Designing a minibinder for bacterial bile acid 7-alpha dehydratase

Target sequence: MAFDLEAAEQIRQQKAKYCRYVDTKQFDAWEGIFKPDAKITFYNLDNSVMAEFNSIAELSAMSRRLFANAQTIHQTHNSEIEFKSATEATAIWSMEDWHIYAAKDGNPSKTMHGYGFYHEKWERINNDWRLARLELRRNILTYT

Starting binder sequence: MSKNMRLGRVTFDGEQYIAFVFLEDGELKVDLYDVDDPDAPDPLETLTDDDAVDEVREQFSNIV

Co-folded model of the target and the binder:
């Protein structure tokens, strides 16, 4: 099957929007990147499961509360996209993120800085590519 | 009841649990399970107080 360059660019734009929407607190738009029943897993550095979601609604609700008093920036790069069919693709992204949590109740500000990889499945539904599966595996994670 | 979100190990009130987060009527709630029996039919406790839910949520600052 020939590599679909136009679909790959659409997936890259959707991932760029994933980053921009969450970092600008546009959570309704961010949810629209996902299938409603997407499977989402975050791993600890030791490869144990840190958190697992079977619905974007709960992740979004948790993220809204977590990031209410935080500044975040997510950047992805070095995409590796493989098409399984005209409507299914996998993607691997290198990523870096910074989270700065404001000082709260006598606790100082906290900064999280991470590097790792997203591992994803994308599905094309009515000419739109949506995340069906997302895994985040950080290799480097620093708190200050 | 569907368990749509599973957190790994959390500490609450000095003890460790496996936690599940879910929405009920637009509010986040947390079910706490024994670390050795997260598939039990009933949780050991359900957290509904905002401060208690936030205590669990804040342990997962590296999601997304």
């Amino acid at each position: 099957m020939a590599f679909d360059l136009e679909a790959a660019e659409q997936i890259r734009q959707q991932k760029a929007k994933y980053c921009r929407y969450v970092d600008t607190k546009q959570f309704d738009a961010w949810e629209g990147i996902f299938k409603p029943d997407a499977k989402i897993t975050f791993y600890n550095l030791d490869n144990s499961v840190m958190a697992e979601f079977n619905s974007i609604a709960e992740l979004s609700a948790m993220s809204r509360r977590l990031f209410a008093n935080a500044q975040t920036i997510h950047q992805t790069h070095n995409s590796e996209i493989e098409f399984k069919s005209a409507t299914e693709a996998t993607a691997i992204w290198s990523m870096e993120d910074w989270h700065i949590y404001a000082a709260k109740d006598g606790n100082p500000s906290k900064t999280m800085h991470g590097y790792g990889f997203y591992h994803e499945k994308w599905e094309r539904i009515n000419n739109d590519w949506r995340l069906a599966r997302l895994e985040l595996r950080r290799n480097i994670l620093t708190y200050t | 009841m569907s368990k749509n979100m599973r957190l790994g190990r959390v500490t609450f009130d000095g003890e460790q649990y496996i936690a599940f987060v879910f929405l009920e009527d637009g509010e986040l709630k947390v079910d706490l399970y024994d670390v050795d029996d997260p598939d039990a039919p009933d949780p050991l406790e359900t957290l509904t107080d905002d401060d208690a839910v936030d205590e669990v949520r804040e342990q997962f600052s590296n999601i997304v």

All structures and binding changes described here are computational predictions, not experimental observations.

What does E55F/N62P do to the starting binder?

Prediction: Affinity increases, and this design becomes the baseline. Binder position 55 makes no lasting contact with either side chain. P62 keeps the backbone hydrogen bond to target R138 but rests against target M112 instead of M50 and L141. The pose shifts, and binder N4 switches its backbone pairing from target N54 to E52. Proline may stiffen the binder's tail, though neither mutation can be credited alone.

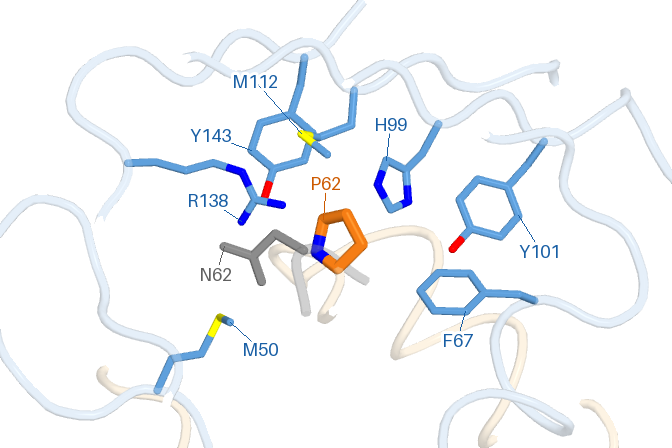
N62P near target M50, M112 and R138, with the old side chain in gray, the new one in orange and target residues in blue. Throughout, dashed lines are the polar contacts of just the one model drawn; a bond that most other predictions lack is treated as absent in the text.

How does S2K/R57H compare with this baseline?

Prediction: Binding is essentially unchanged, so the baseline stays. Binder position 2 remains out of contact. Like the arginine, H57 lies against target Y101, while its hydrogen bond moves from the backbone of target A102 to that of L66, apparently an even trade.

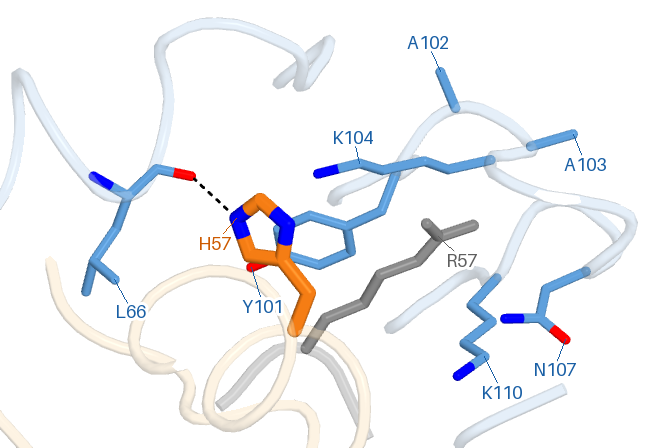
R57H with target L66, Y101 and A102.

What happens with M5W/Q59E/V64N?

Prediction: Affinity decreases sharply, and no reliable pose emerges. In the baseline, binder M5 touches target A51 and M62, Q59 has no stable partner, and V64 nestles among target V22, W30 and F67. A bulky tryptophan or a polar asparagine could disturb these nonpolar contacts, but the cause is unresolved.

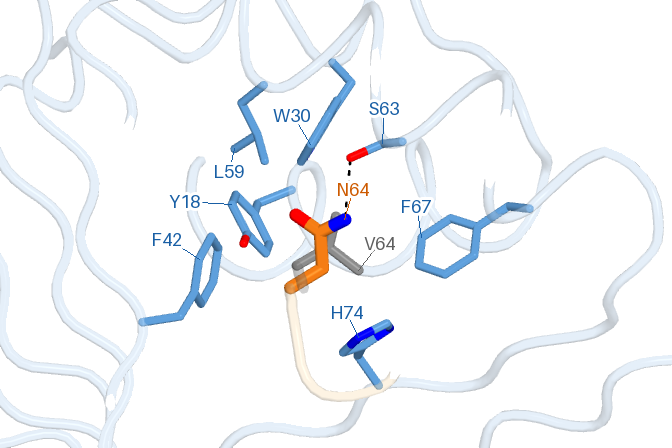
V64N with target Y18, W30 and F67.

What is the effect of V21P/F22L/R57T?

Prediction: Affinity is lower. Binder P21 still touches target M62, L22 loses a marginal contact with it, and T57 trades target Y101 and A102 for L66. Binder N4 also loses its hold on target E52 and F53. Proline lacks a backbone NH and may unsettle the strand it sits in.

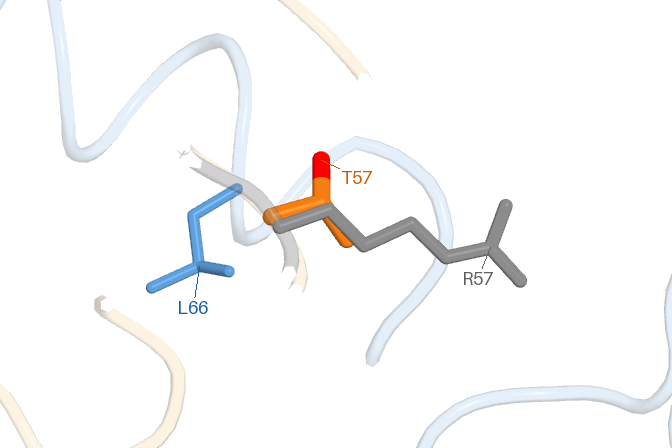
R57T beside target L66, with the old binder laid onto the new pose.

Where does F22Y/R57H/F60K lead?

Prediction: Binding is improved, and all three mutations enter the baseline. Binder Y22 only grazes target M62, as phenylalanine did, and H57 again meets target L66 and Y101. K60 lies against target Y143, which F60 scarcely reached. Binder D49 and D50 also gain salt bridges to target R65. Since R57H appeared earlier in a neutral design, the other mutations may matter more.

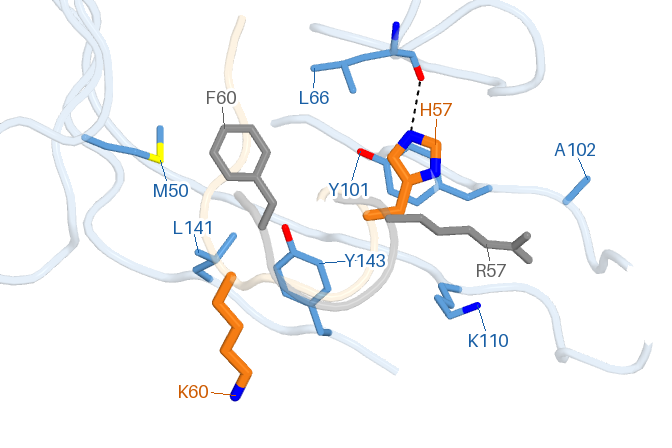
R57H and F60K with target L66, Y101 and Y143.

How does the binder respond to N4Y/R6Q?

Prediction: The pair is expected to reduce affinity. Binder N4, in the loop before the first strand, hydrogen bonds to target E58 and the backbone of E52, and touches F53. Y4 replaces all this with a contact to target M62. Q6 preserves the backbone pairing with target M50, so losing the asparagine's network is a plausible cause.

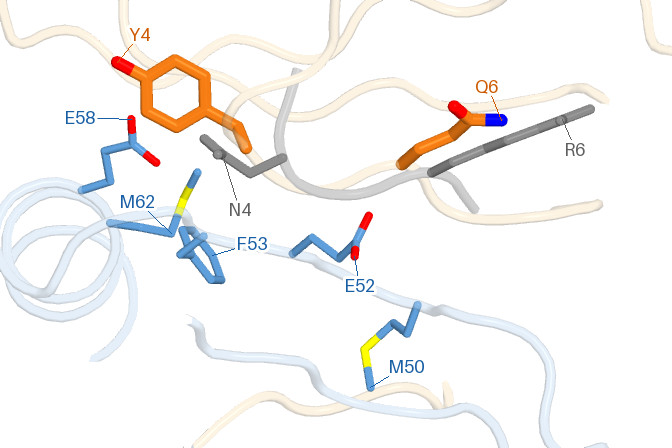
N4Y and R6Q with target M50, E52, F53, E58 and M62.

And what of N4L/V64I?

Prediction: Affinity decreases. Binder L4 touches target F53, E58 and M62 but forms none of the asparagine's hydrogen bonds. I64 keeps the valine's contacts and adds target Y18 and H74. Extra nonpolar contact apparently cannot replace the bonds at position 4, although isoleucine may carry its own cost.

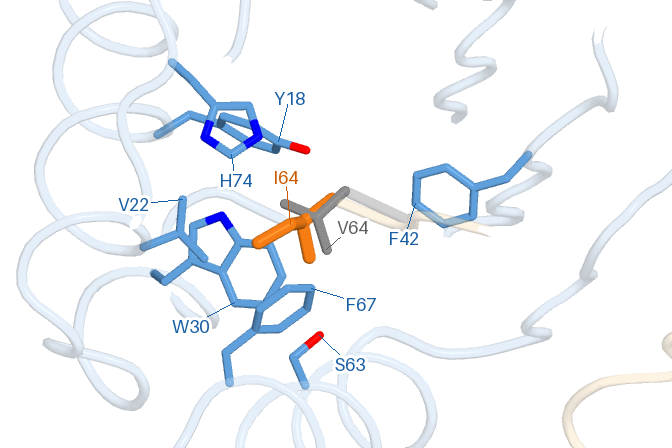
V64I with target Y18, V22, W30, F67 and H74.

What does D49V do on its own?

Prediction: Binding is reduced. Binder D49, in the loop before the helix, forms a salt bridge with target R65, whereas valine finds no lasting partner. Neighboring binder D50 loses its bridge to that arginine too, suggesting that this patch favors negative charge.

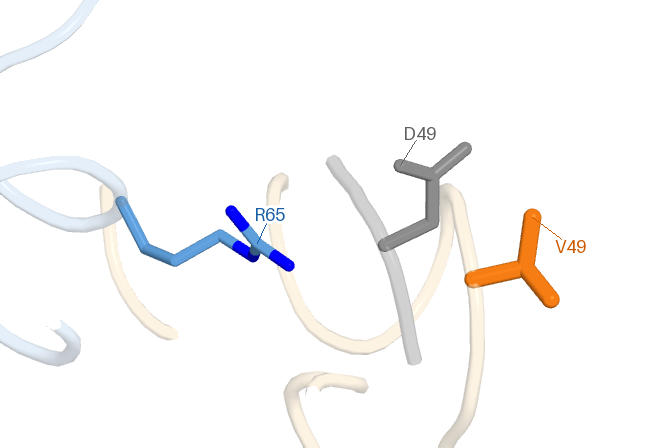
D49V beside target R65.

How does N4I/D50Y fare?

Prediction: Affinity is much lower. Binder I4 falls out of contact, and binder R6 loses its pairing with target M50. Y50 still touches target K104 and bonds to the backbone of A102, but the aspartate's salt bridges to target R65 and K104 vanish, as does that of binder D49. Weakening two polar anchors together may explain the large drop.

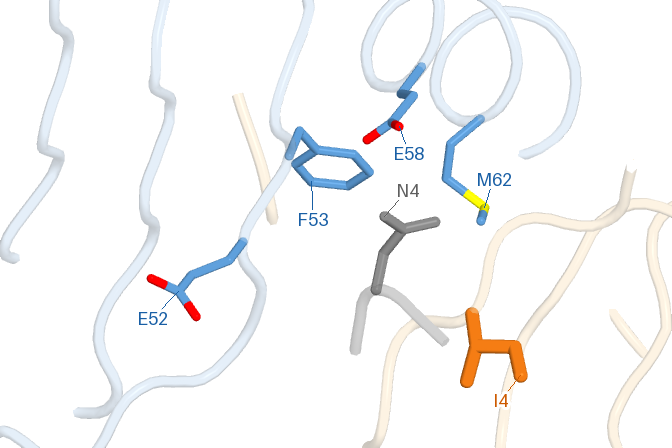
N4I with target E52, F53, E58 and M62.

What follows from V64G?

Prediction: This mutation is expected to reduce affinity. The binder's terminal residue now makes backbone hydrogen bonds to target Y18 and H74 as well as Y118, but has no side chain to place against target V22, W30 and F67. Filling that nonpolar pocket seems to be worth more than the added bonds.

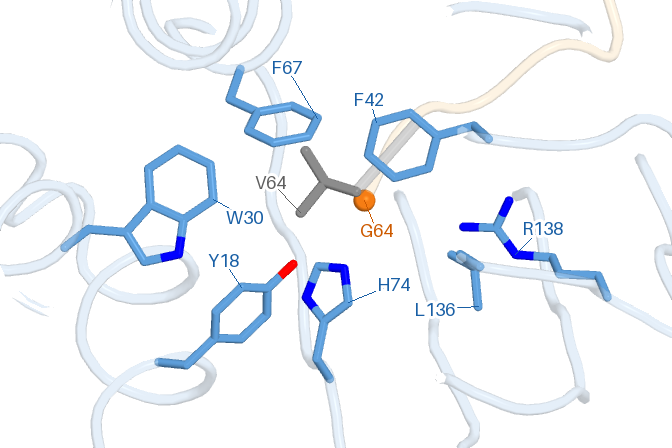
V64G with target Y18, W30, F67 and H74.

What difference does V21A make?

Prediction: Affinity increases greatly, and A21 joins the baseline. Valine and alanine both merely brush target M62 from the binder's second strand, so direct contact does not explain the gain. Elsewhere, binder R6 gains a salt bridge to target E52, binder P62 reaches target M50, and binder I63 exchanges target F67 for F53. The smaller side chain may let its surroundings settle more favorably.

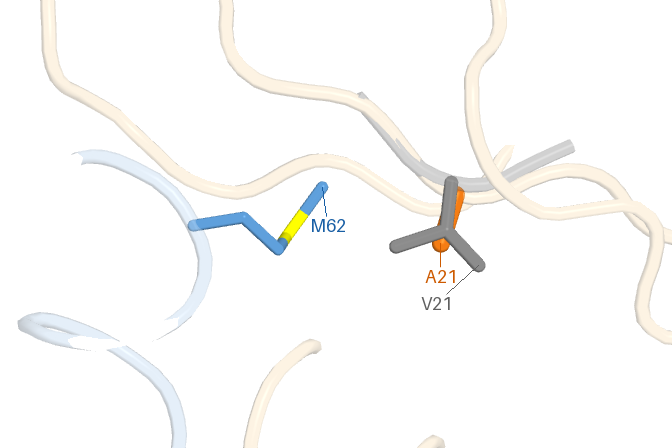
V21A beside target M62.

How does V56Y affect the new baseline?

Prediction: Binding is reduced. Either side chain at this position on the binder's helix rests on target L66, so the ring finds no new partner. Meanwhile, binder N4 loses its hydrogen bond to target E58, and binder D49 its bridge to target R65. The added bulk may nudge these anchors out of place.

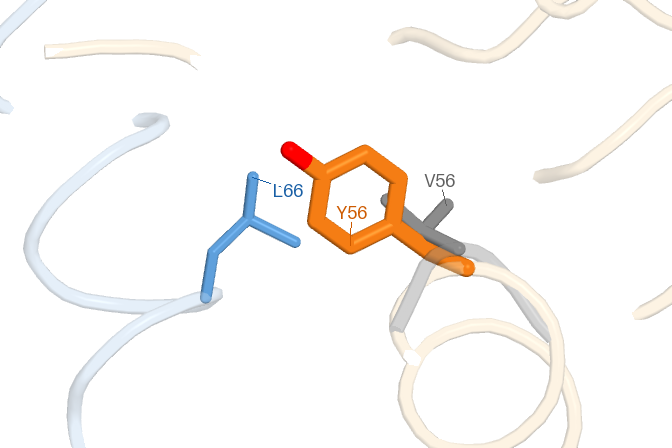
V56Y beside target L66.

What comes of N4W/M5Q/K60W?

Prediction: Affinity decreases markedly. Binder W4 makes no persistent contact. Q5 gives up the methionine's nonpolar contacts with target A51, M62 and L66 for target F53 and a bond to the backbone of E52. W60 leaves target Y143 for M50, A51, F53 and M62. Binder R6 loses both its backbone pairing and its salt bridge, so the first strand appears dislodged.

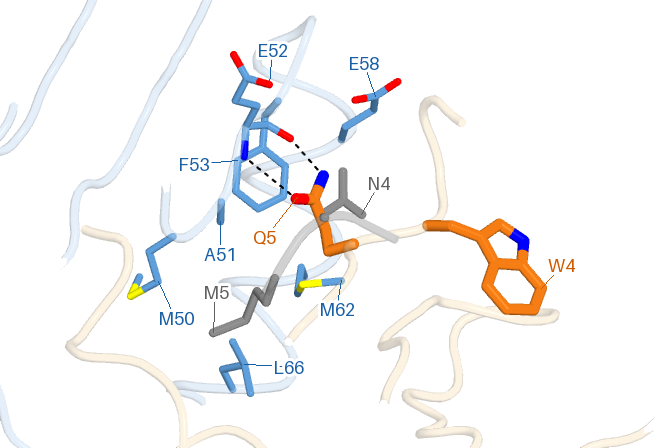
M5Q and N4W with target A51, E52, F53, M62 and L66.

Does D50E change anything?

Prediction: Affinity is about the same, and the baseline keeps D50. Glutamate maintains the salt bridges to target R65 and K104 and adds some packing against the lysine. Charge seems to matter more than length here.

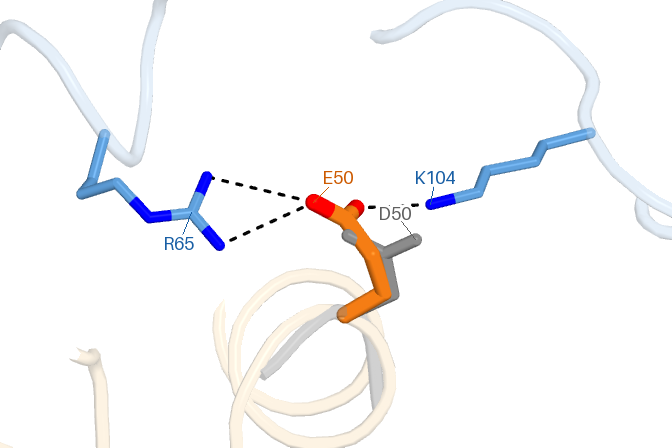
D50E with target R65 and K104.

What results from E58S/K60L/P62M?

Prediction: Binding is strongly reduced. Binder S58, replacing a glutamate that hardly reached target K110, makes a backbone hydrogen bond to target Y143, while binder Q59 loses its own. L60 touches target L141 as well as Y143. M62 of the binder keeps the bond to target R138 and gains H99, but loses target M50 and Y143. The tail may miss proline's rigidity, though the three effects cannot be separated.

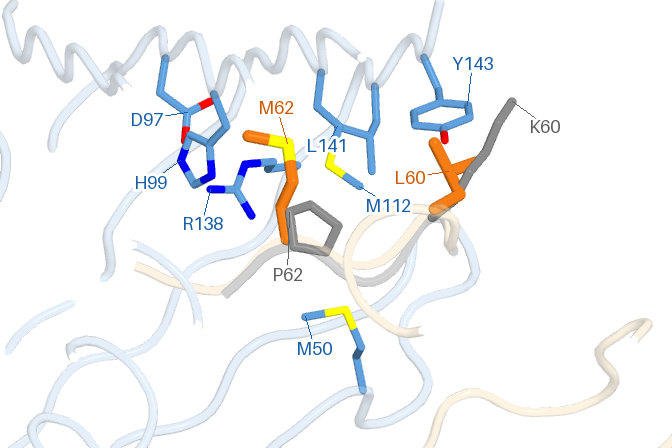
P62M and K60L with target M50, H99, R138, L141 and Y143.

What happens when R6V is introduced?

Prediction: Affinity is lower. Valine suits a strand and retains the backbone pairing with target M50, but cannot form the salt bridge to target E52. That charge pair probably adds something the backbone alone does not supply.

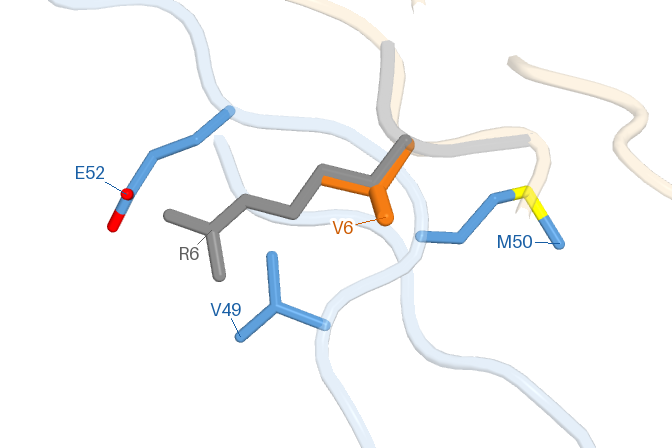
R6V with target M50 and E52.

How does K60F compare?

Prediction: Restoring the starting residue is expected to reduce affinity greatly. Binder F60 settles on target M50 and meets target Y143 through a backbone hydrogen bond instead of packing against it. Binder P62 loses target M50, and binder Q59 and D49 lose their bonds to target Y143 and R65. The ring may compete with the proline for space, and the result supports a role for lysine in the earlier gain.

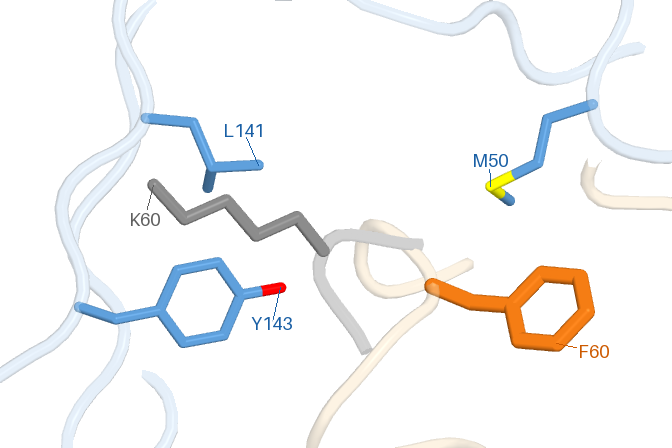
K60F with target M50, L141 and Y143.

What does A21H/K60M/I63L bring?

Prediction: Affinity decreases steeply, and the pose is too uncertain to interpret. The design enlarges binder A21, removes the charge of K60 and reshapes I63, which had fitted against target F42, F53 and L66. Any of these could contribute.

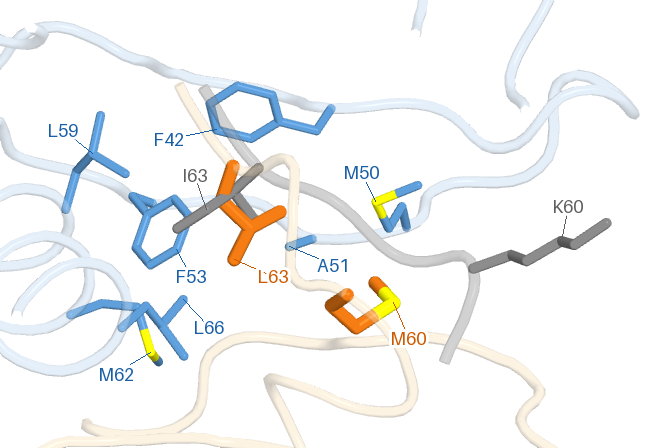
I63L and K60M with target F42, M50, F53 and L66.

The best design overall carries V21A/F22Y/E55F/R57H/F60K/N62P. Its interface is modelled with confidence, and its predicted affinity is much higher than that of the starting binder.

Final binder sequence: MSKNMRLGRVTFDGEQYIAFAYLEDGELKVDLYDVDDPDAPDPLETLTDDDAVDFVHEQKSPIV

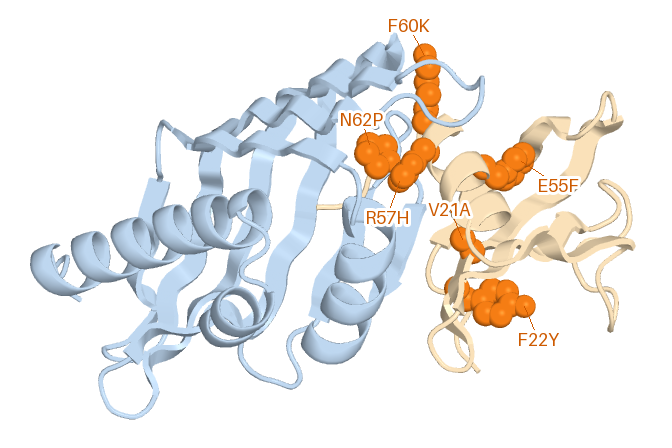
The final complex, with the target in pale blue, the binder in pale orange and side chains that differ from the start as orange spheres.

Against this target, the predictions favor a binder whose first strand pairs with the backbone around target M50 and E52. Binder N4 supplies hydrogen bonds, M5 covers nonpolar surface, and R6 offers a positive charge to target E52. Every design with a hydrophobic or aromatic residue at position 4 fares worse, though each carries other mutations too. Facing target R65 and K104, acidic residues are preferred at binder positions 49 and 50, with aspartate or glutamate serving equally at 50.

In the binder's tail, the predictions favor lysine at 60 against target Y143, proline at 62 near target M112 and R138, and nonpolar I63 and V64, the latter filling the pocket of target V22, W30 and F67. They also favor a small alanine at binder position 21 and valine over tyrosine at 56. The changes to avoid are removing the charges at 6 and 49, emptying the pocket at 64, and placing a large hydrophobic side chain at 60, even when it appears to add contacts.